Side-chain swaps in a minibinder against the ferric uptake regulation protein

The target was the ferric uptake regulation protein of Gammaproteobacteria.

Target sequence: MQTGRVIEEVEQRCARDQLRLTPTRRRVLELVLEADGPVKAYDLLDQLKSEQPSAAPPTIYRALEFLLEHHFIHRLETLNAFVSCFHPKHQHHGQFLICDECGTVREVAENRLSEDLARLARDADFTPTRQVLEVYGTCGKCRRRHDTG

Starting binder sequence: SPKNPDIDNKEYLKKGFLIMMKEFLKLKGIKNAKQLAEFEKYATKEEWKELYDMFLDAVGFELTDDEDENERMEKVFYGFVLEKLEEMEKKEAQ

Modelled complex:
Amino acid sequence: MQTGRVIEEVEQRCARDQLRLTPTRRRVLELVLEADGPVKAYDLLDQLKSEQPSAAPPTIYRALEFLLEHHFIHRLETLNAFVSCFHPKHQHHGQFLICDECGTVREVAENRLSEDLARLARDADFTPTRQVLEVYGTCGKCRRRHDTG
Amino acid sequence: SPKNPDIDNKEYLKKGFLIMMKEFLKLKGIKNAKQLAEFEKYATKEEWKELYDMFLDAVGFELTDDEDENERMEKVFYGFVLEKLEEMEKKEAQ
Repeated sequence: MQTGRVIEEVEQRCARDQLRLTPTRRRVLELVLEADGPVKAYDLLDQLKSEQPSAAPPTIYRALEFLLEHHFIHRLETLNAFVSCFHPKHQHHGQFLICDECGTVREVAENRLSEDLARLARDADFTPTRQVLEVYGTCGKCRRRHDTG
Repeated sequence: SPKNPDIDNKEYLKKGFLIMMKEFLKLKGIKNAKQLAEFEKYATKEEWKELYDMFLDAVGFELTDDEDENERMEKVFYGFVLEKLEEMEKKEAQ
């Protein structure tokens, strides 16, 4: 259900902004939304080829670039993997907590961290072009498994 | 586009593909079907872009704002890659 609602909102946004959400672009987005954690481009390609043997790798990679450009998905820089973004009406902070053990990803929306980083850059006479905030560790579920283990 | 080749002219496109592919295989040191299959399975985004850009240049096709047309050309290109791999596999099995 959550995937279907996100797809409907993406379709509406694409229609409003005169963007073409091709069947391939839609399917790639669906696969990222359905994943239980970060998914790599290679795994997306492998899945799509199992569904559509004629699926061309250049098309898949361009679909990912389209989804990234319009902020429908996000790329985790350290993992070189993709996660969904569920903030269609608000700013995307790109702040993620990633569990090293189970791969669970949680997006956190904290303006103060981004503002602090911008202020630090400004005080150092530095103009940032990109910020990456990824926190890797152990989620509560995995920690409890070890504690009870 | 009036300047782009007709995507349905498969004979023209395949000729350009084969010329480009000969150069690409030499450039990458791909000498047999196994190595091409490994490329097809494991190639990076950058490697696929390199190969596809070489193909587009060979046939004189420029991407347009018609994304459905762009995807049609990519499908044609990938079909040629798969045909080339199959051809090489058959020759090596003889």

All structures and binding outcomes here came from computation, not measurement.

Trial 1 gave the binder arginine in place of Glu67, glutamine in place of Glu74 and glutamate in place of Tyr78. Predicted affinity fell sharply, so the starting design remained the template, the best design so far. Glu67 had formed salt bridges with target Arg25 and Arg62, Glu74 had also paired with Arg62, and Tyr78 had lain along target residues Ser54 to Pro57. The variant could not be placed reliably, plausibly in part because it no longer complemented those arginines.

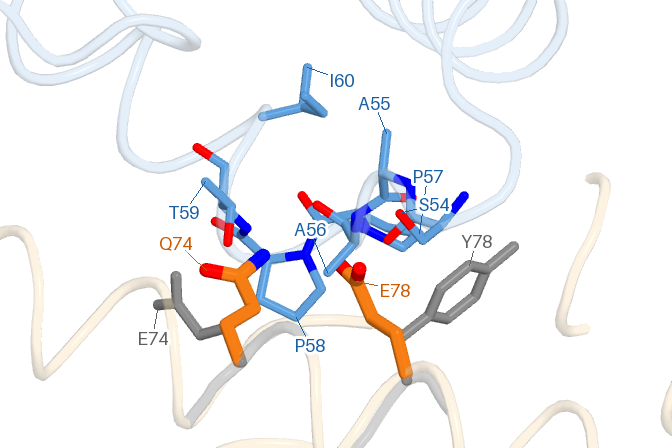
Glutamate in place of Tyr78 and glutamine in place of Glu74 are overlaid on the earlier pose near target Ser54 to Ile60, with old side chains gray, new ones orange and target residues blue. Only one of the repeated predictions is pictured each time, with dashes for its possible hydrogen bonds; the discussion ignores those that don't recur across predictions.

Trial 2 put aspartate in place of binder Glu71. The template was predicted to be much the better binder. Glu71 had hydrogen-bonded to target Thr22 and rested against Thr22 and Thr59, whereas the variant had no dependable binding mode. Aspartate keeps the charge but is one carbon shorter, which suggested that reach mattered here.

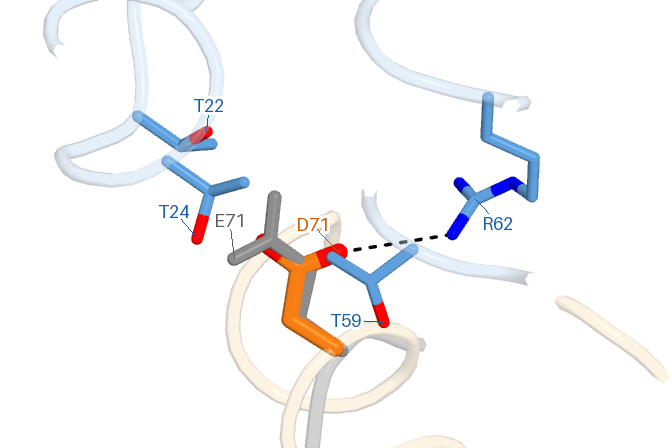
Aspartate in place of Glu71 is shown with target Thr22, Thr24, Thr59 and Arg62.

Trial 3 evaluated lysine in place of binder Tyr42 and arginine in place of Lys45. The computed call was favorable, and both swaps entered the template. Arginine, like the lysine before it, lay against target Tyr61 and paired with Glu65. The binder's Tyr42 had only grazed the target's own Tyr42, and its replacement made no lasting contact, so the contacts did not explain the gain.

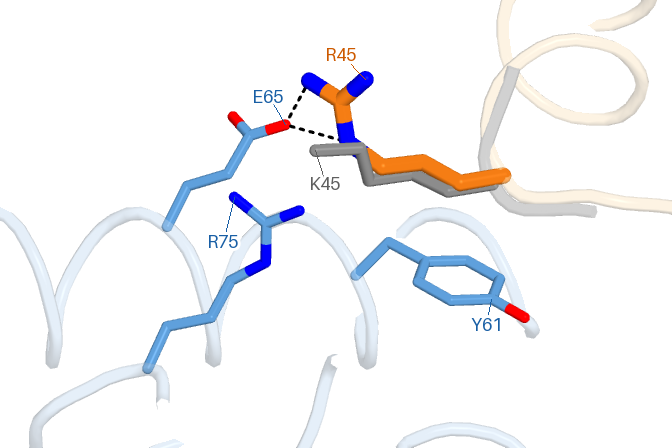
Arginine in place of Lys45 is shown with target Tyr61, Glu65 and Arg75.

Trial 4 gave the binder alanine in place of Arg45 and methionine in place of Lys75. In the model, this variant seemed to bind far less strongly than the template, and its position was uncertain. Arg45 had engaged target Tyr61 and Glu65, while Lys75 had only brushed target Ser54 and Ala56. Losing the salt bridge to Glu65 was the likelier cause, though neither swap was tested alone.

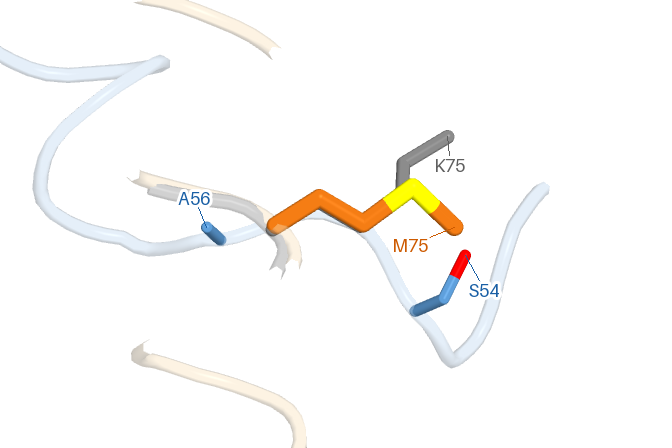
Methionine in place of Lys75 is overlaid on the earlier pose beside target Ser54 and Ala56.

Trial 5 put glutamine in place of binder Glu40, tryptophan in place of Tyr78 and glutamine in place of Leu82. The model suggested that these swaps greatly hindered recognition. Glu40 had paired with target Lys49, Tyr78 had covered target Ser54 to Pro57, and Leu82 had scarcely reached target Pro53. No trustworthy complex emerged, leaving the lost charge and the larger ring as possible causes.

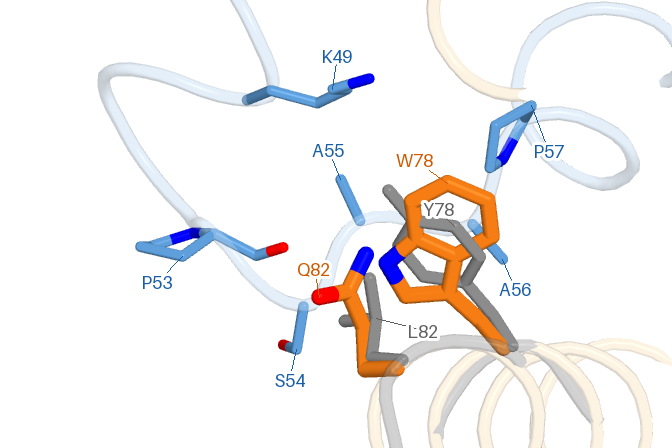
Tryptophan in place of Tyr78 and glutamine in place of Leu82 are overlaid on the earlier pose near target Lys49 and Pro53 to Pro57.

Trial 6 put lysine in place of binder Arg45. Predicted affinity held about steady, and the template kept arginine. Lysine preserved the contacts with target Tyr61 and Glu65, although binder Tyr52 and Glu74 lost their packing against target Pro58 and Arg62, respectively. Either basic residue apparently served, which pointed to binder Lys42 as the source of the gain in trial 3.

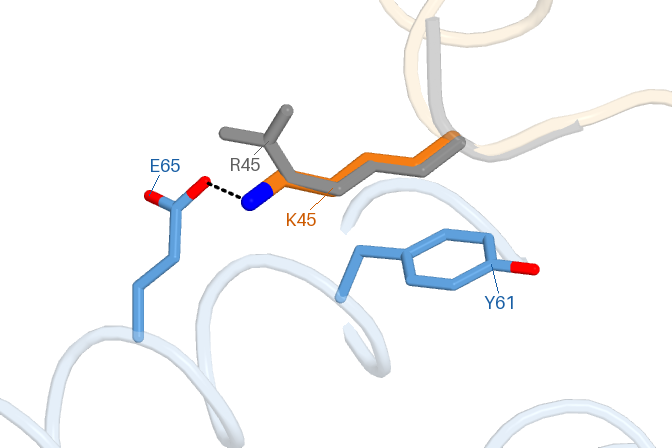
Lysine in place of Arg45 is shown with target Tyr61 and Glu65.

Trial 7 put leucine in place of binder Glu71. The template remained by far the better predicted binder, and the variant found no reliable fit. Leucine's side chain cannot make glutamate's hydrogen bond to target Thr22. Together with the aspartate result, this suggested a need for both polarity and length.

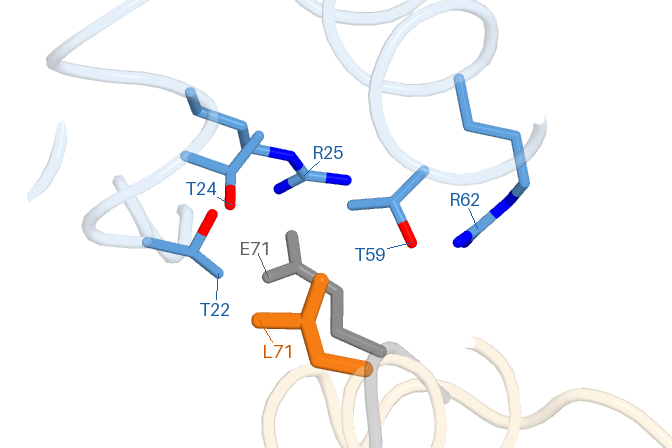
Leucine in place of Glu71 is overlaid on the earlier pose near target Thr22, Thr24, Arg25, Thr59 and Arg62.

Trial 8 evaluated methionine in place of binder Arg45 and arginine in place of both Glu71 and Glu74. The computed call was strongly unfavorable. The original residues had supplied salt bridges to target Glu65 and Arg62 and hydrogen bonds to target Thr22 and Thr59. The new contacts were unresolved, but two added positive charges could well have repelled the target's nearby arginines.

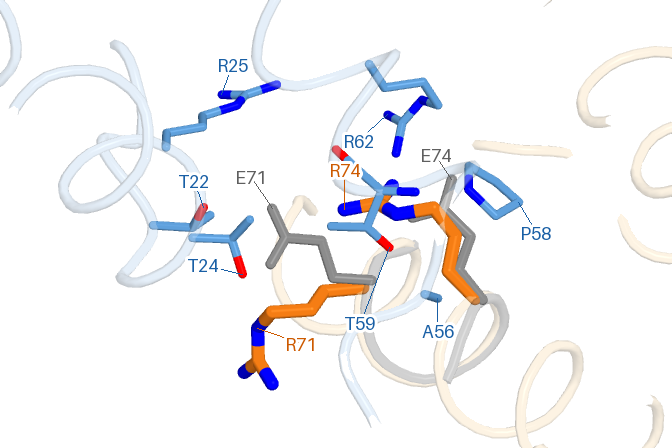
Arginines in place of Glu71 and Glu74 are overlaid on the earlier pose near target Thr22, Arg25, Pro58, Thr59 and Arg62.

Trial 9 gave the binder tyrosine in place of Glu40, leucine in place of Glu67 and isoleucine in place of Tyr78. The modelled variant seemed to bind far more weakly than the template and had no convincing placement. The swaps removed the acids paired with target Lys49 and with Arg25 and Arg62, along with the ring covering target Ser54 to Pro57. Their effects could not be separated.

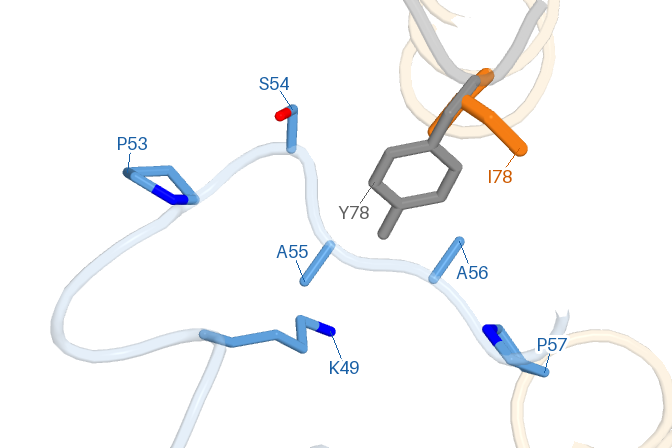
Isoleucine in place of Tyr78 is shown with target Lys49 and Pro53 to Pro57.

Trial 10 put tyrosine in place of binder Glu40, threonine in place of Glu71 and methionine in place of Tyr78. The model suggested much poorer recognition and gave no dependable complex. Tyrosine could not replace the salt bridge to target Lys49, threonine was probably too short to reach target Thr22, and methionine offered no flat ring to target Ser54 to Pro57. Any of these might have contributed.

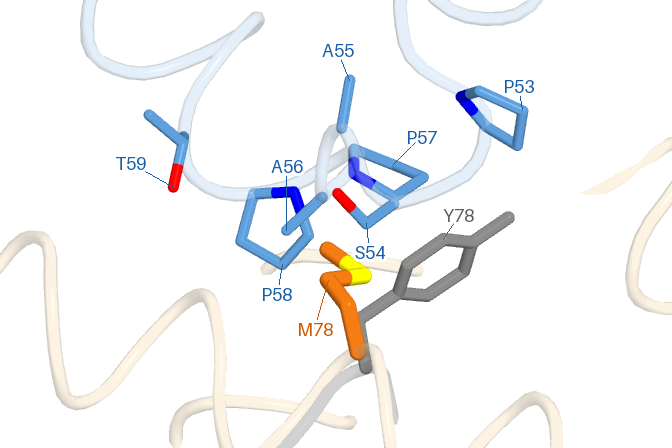
Methionine in place of Tyr78 is overlaid on the earlier pose beside target Pro53 to Thr59.

Trial 11 put aspartate in place of binder Glu74. Predicted affinity rose, and the variant became the template. Aspartate kept the hydrogen bond and packing with target Thr59 and the salt bridge to Arg62, but no longer packed against Pro58 or Arg62. Binder Trp48, Glu67 and Tyr78 also lost packing against target Pro58, Arg20 and Ser54, respectively. These losses did not explain the gain, but perhaps the shorter acid made the same polar bonds with less flexibility to give up.

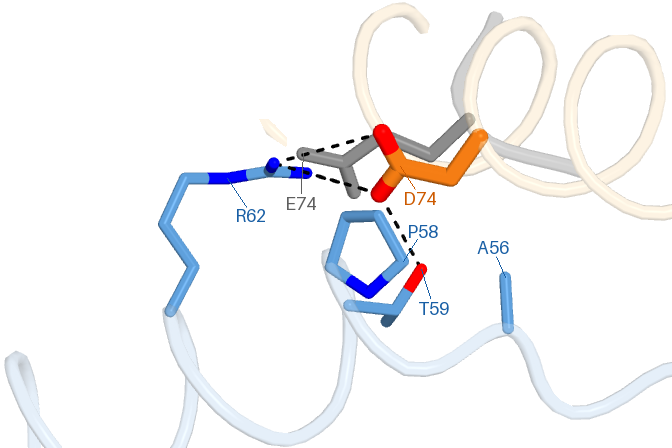
Aspartate in place of Glu74 is shown with target Ala56, Pro58, Thr59 and Arg62.

Trial 12 gave the binder isoleucine in place of Arg45, proline in place of Glu67 and serine in place of Asp74. The template was expected to be much the stronger binder, and the variant's placement was unreliable. None of the new side chains could form the former salt bridges to target Glu65, Arg25 and Arg62, and proline might also have altered the binder's fourth helix.

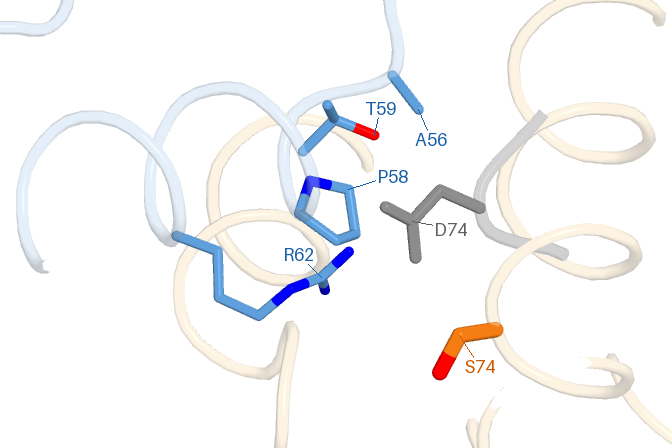
Serine in place of Asp74 is overlaid on the earlier pose near target Ala56, Pro58, Thr59 and Arg62.

Trial 13 evaluated isoleucine in place of binder Tyr78 on its own. The computed call was unfavorable, so tyrosine stayed. In this template it had hydrogen-bonded to target Lys49 and covered Ala55, Ala56 and Pro57, whereas isoleucine touched only Ala56 and Pro57. Hydrophobicity alone apparently could not substitute for the ring's breadth and hydroxyl group.

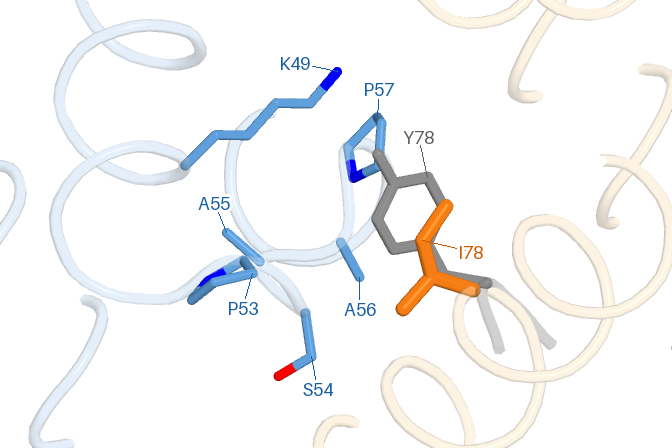
Isoleucine in place of Tyr78 is shown beside target Lys49 and Pro53 to Pro57.

Trial 14 put aspartate in place of binder Glu40 and alanine in place of Asp74. In the prediction, the variant seemed to bind far less strongly than the template. Asp40 kept the salt bridge to target Lys49 and added a backbone hydrogen bond with it, and binder Trp48 gained contact with target Tyr61. Ala74 touched target Pro58 but lost the bonds to Thr59 and Arg62, which made it the likelier cause.

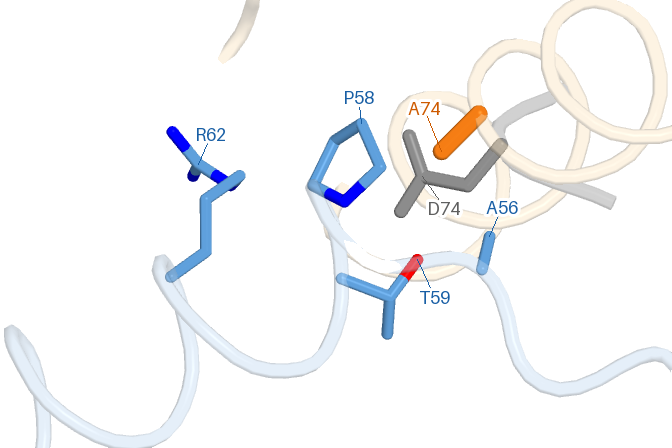
Alanine in place of Asp74 is shown with target Ala56, Pro58, Thr59 and Arg62.

Trial 15 gave the binder methionine in place of Lys41, threonine in place of Asp74 and leucine in place of Tyr78. The model suggested that recognition suffered greatly, and it could not seat the variant with confidence. Lys41 had made no stable target contact, so the probable costs were the acid facing target Arg62 and the ring over target Ala55 to Pro57.

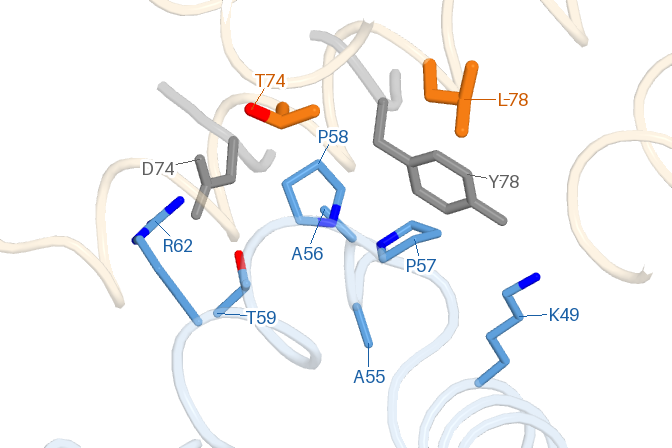
Leucine in place of Tyr78 and threonine in place of Asp74 are overlaid on the earlier pose near target Lys49, Ala55 to Thr59 and Arg62.

Trial 16 put asparagine in place of binder Asp74. Predicted affinity fell steeply, and no reliable complex was found. Asparagine is about aspartate's size and could in principle still hydrogen-bond to target Thr59, but it cannot form a salt bridge with target Arg62. This single swap therefore suggested that the negative charge itself mattered.

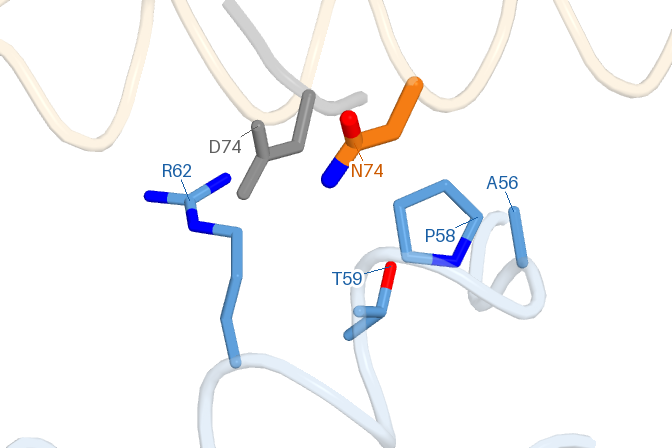
Asparagine in place of Asp74 is shown with target Ala56, Pro58, Thr59 and Arg62.

Trial 17 gave the binder lysine in place of Leu27, lysine in place of Arg45 and arginine in place of Glu69. The variant was predicted to outperform the template, and all three swaps were kept. Lys45 retained the contact with target Tyr61 and the salt bridge to Glu65 while adding packing against Glu65, and binder Tyr78 regained contact with target Ser54. Binder positions 27 and 69 had no persistent target contact before or after. Since lysine at 45 had been neutral alone on an earlier template, they may have helped indirectly, but no single swap could be credited.

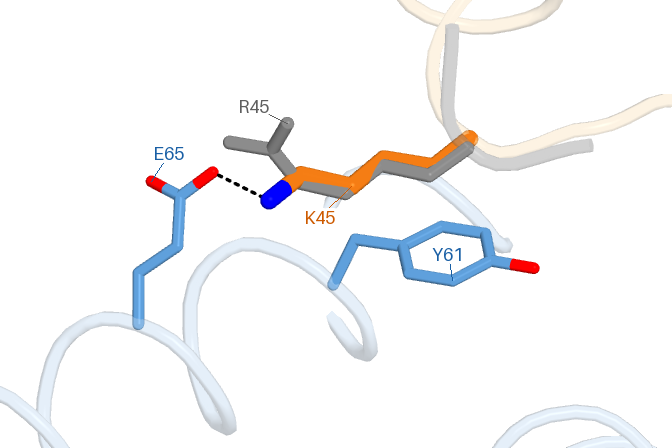
Lysine in place of Arg45 is shown beside target Tyr61 and Glu65.

This variant was the best design overall, with a confidently modelled interface and far better predicted binding than the start. It carried lysine in place of Leu27, lysine in place of Tyr42, arginine in place of Glu69 and aspartate in place of Glu74, while position 45 had returned to its original lysine.

Final binder sequence: SPKNPDIDNKEYLKKGFLIMMKEFLKKKGIKNAKQLAEFEKKATKEEWKELYDMFLDAVGFELTDDEDRNERMDKVFYGFVLEKLEEMEKKEAQ

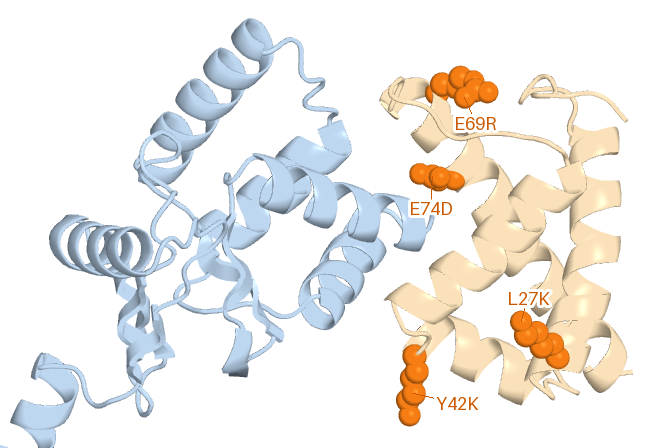
The final complex is shown with the target pale blue, the binder pale orange and the side chains that differ from the start as orange spheres.

The predictions favored an acidic face on the binder's fourth helix, opposite the target's arginines and threonines. The clearest preferences were a long acid at 71, where glutamate reached target Thr22, and a short one at 74, where aspartate engaged target Thr59 and Arg62. They also favored tyrosine at 78, spread over target Ser54 to Pro57, and either lysine or arginine at 45, against target Tyr61 and Glu65.

Other parts of the predicted interface were never changed alone. Binder Glu40 paired with target Lys49, binder Glu67 with target Arg25 and Arg62, and binder Asp68 with target Arg20, while the binder's aromatic Trp48, Tyr52 and Phe77 covered target Pro57 and Pro58. At the edge, the predictions appeared to prefer lysine to tyrosine at binder position 42, which finally made a backbone hydrogen bond with target Tyr42. They disfavored shortening Glu71 or making it hydrophobic, removing the charge at 74, trading Tyr78 for an aliphatic residue, and every tested combination that took the salt-bridging charge from position 40, 45 or 67.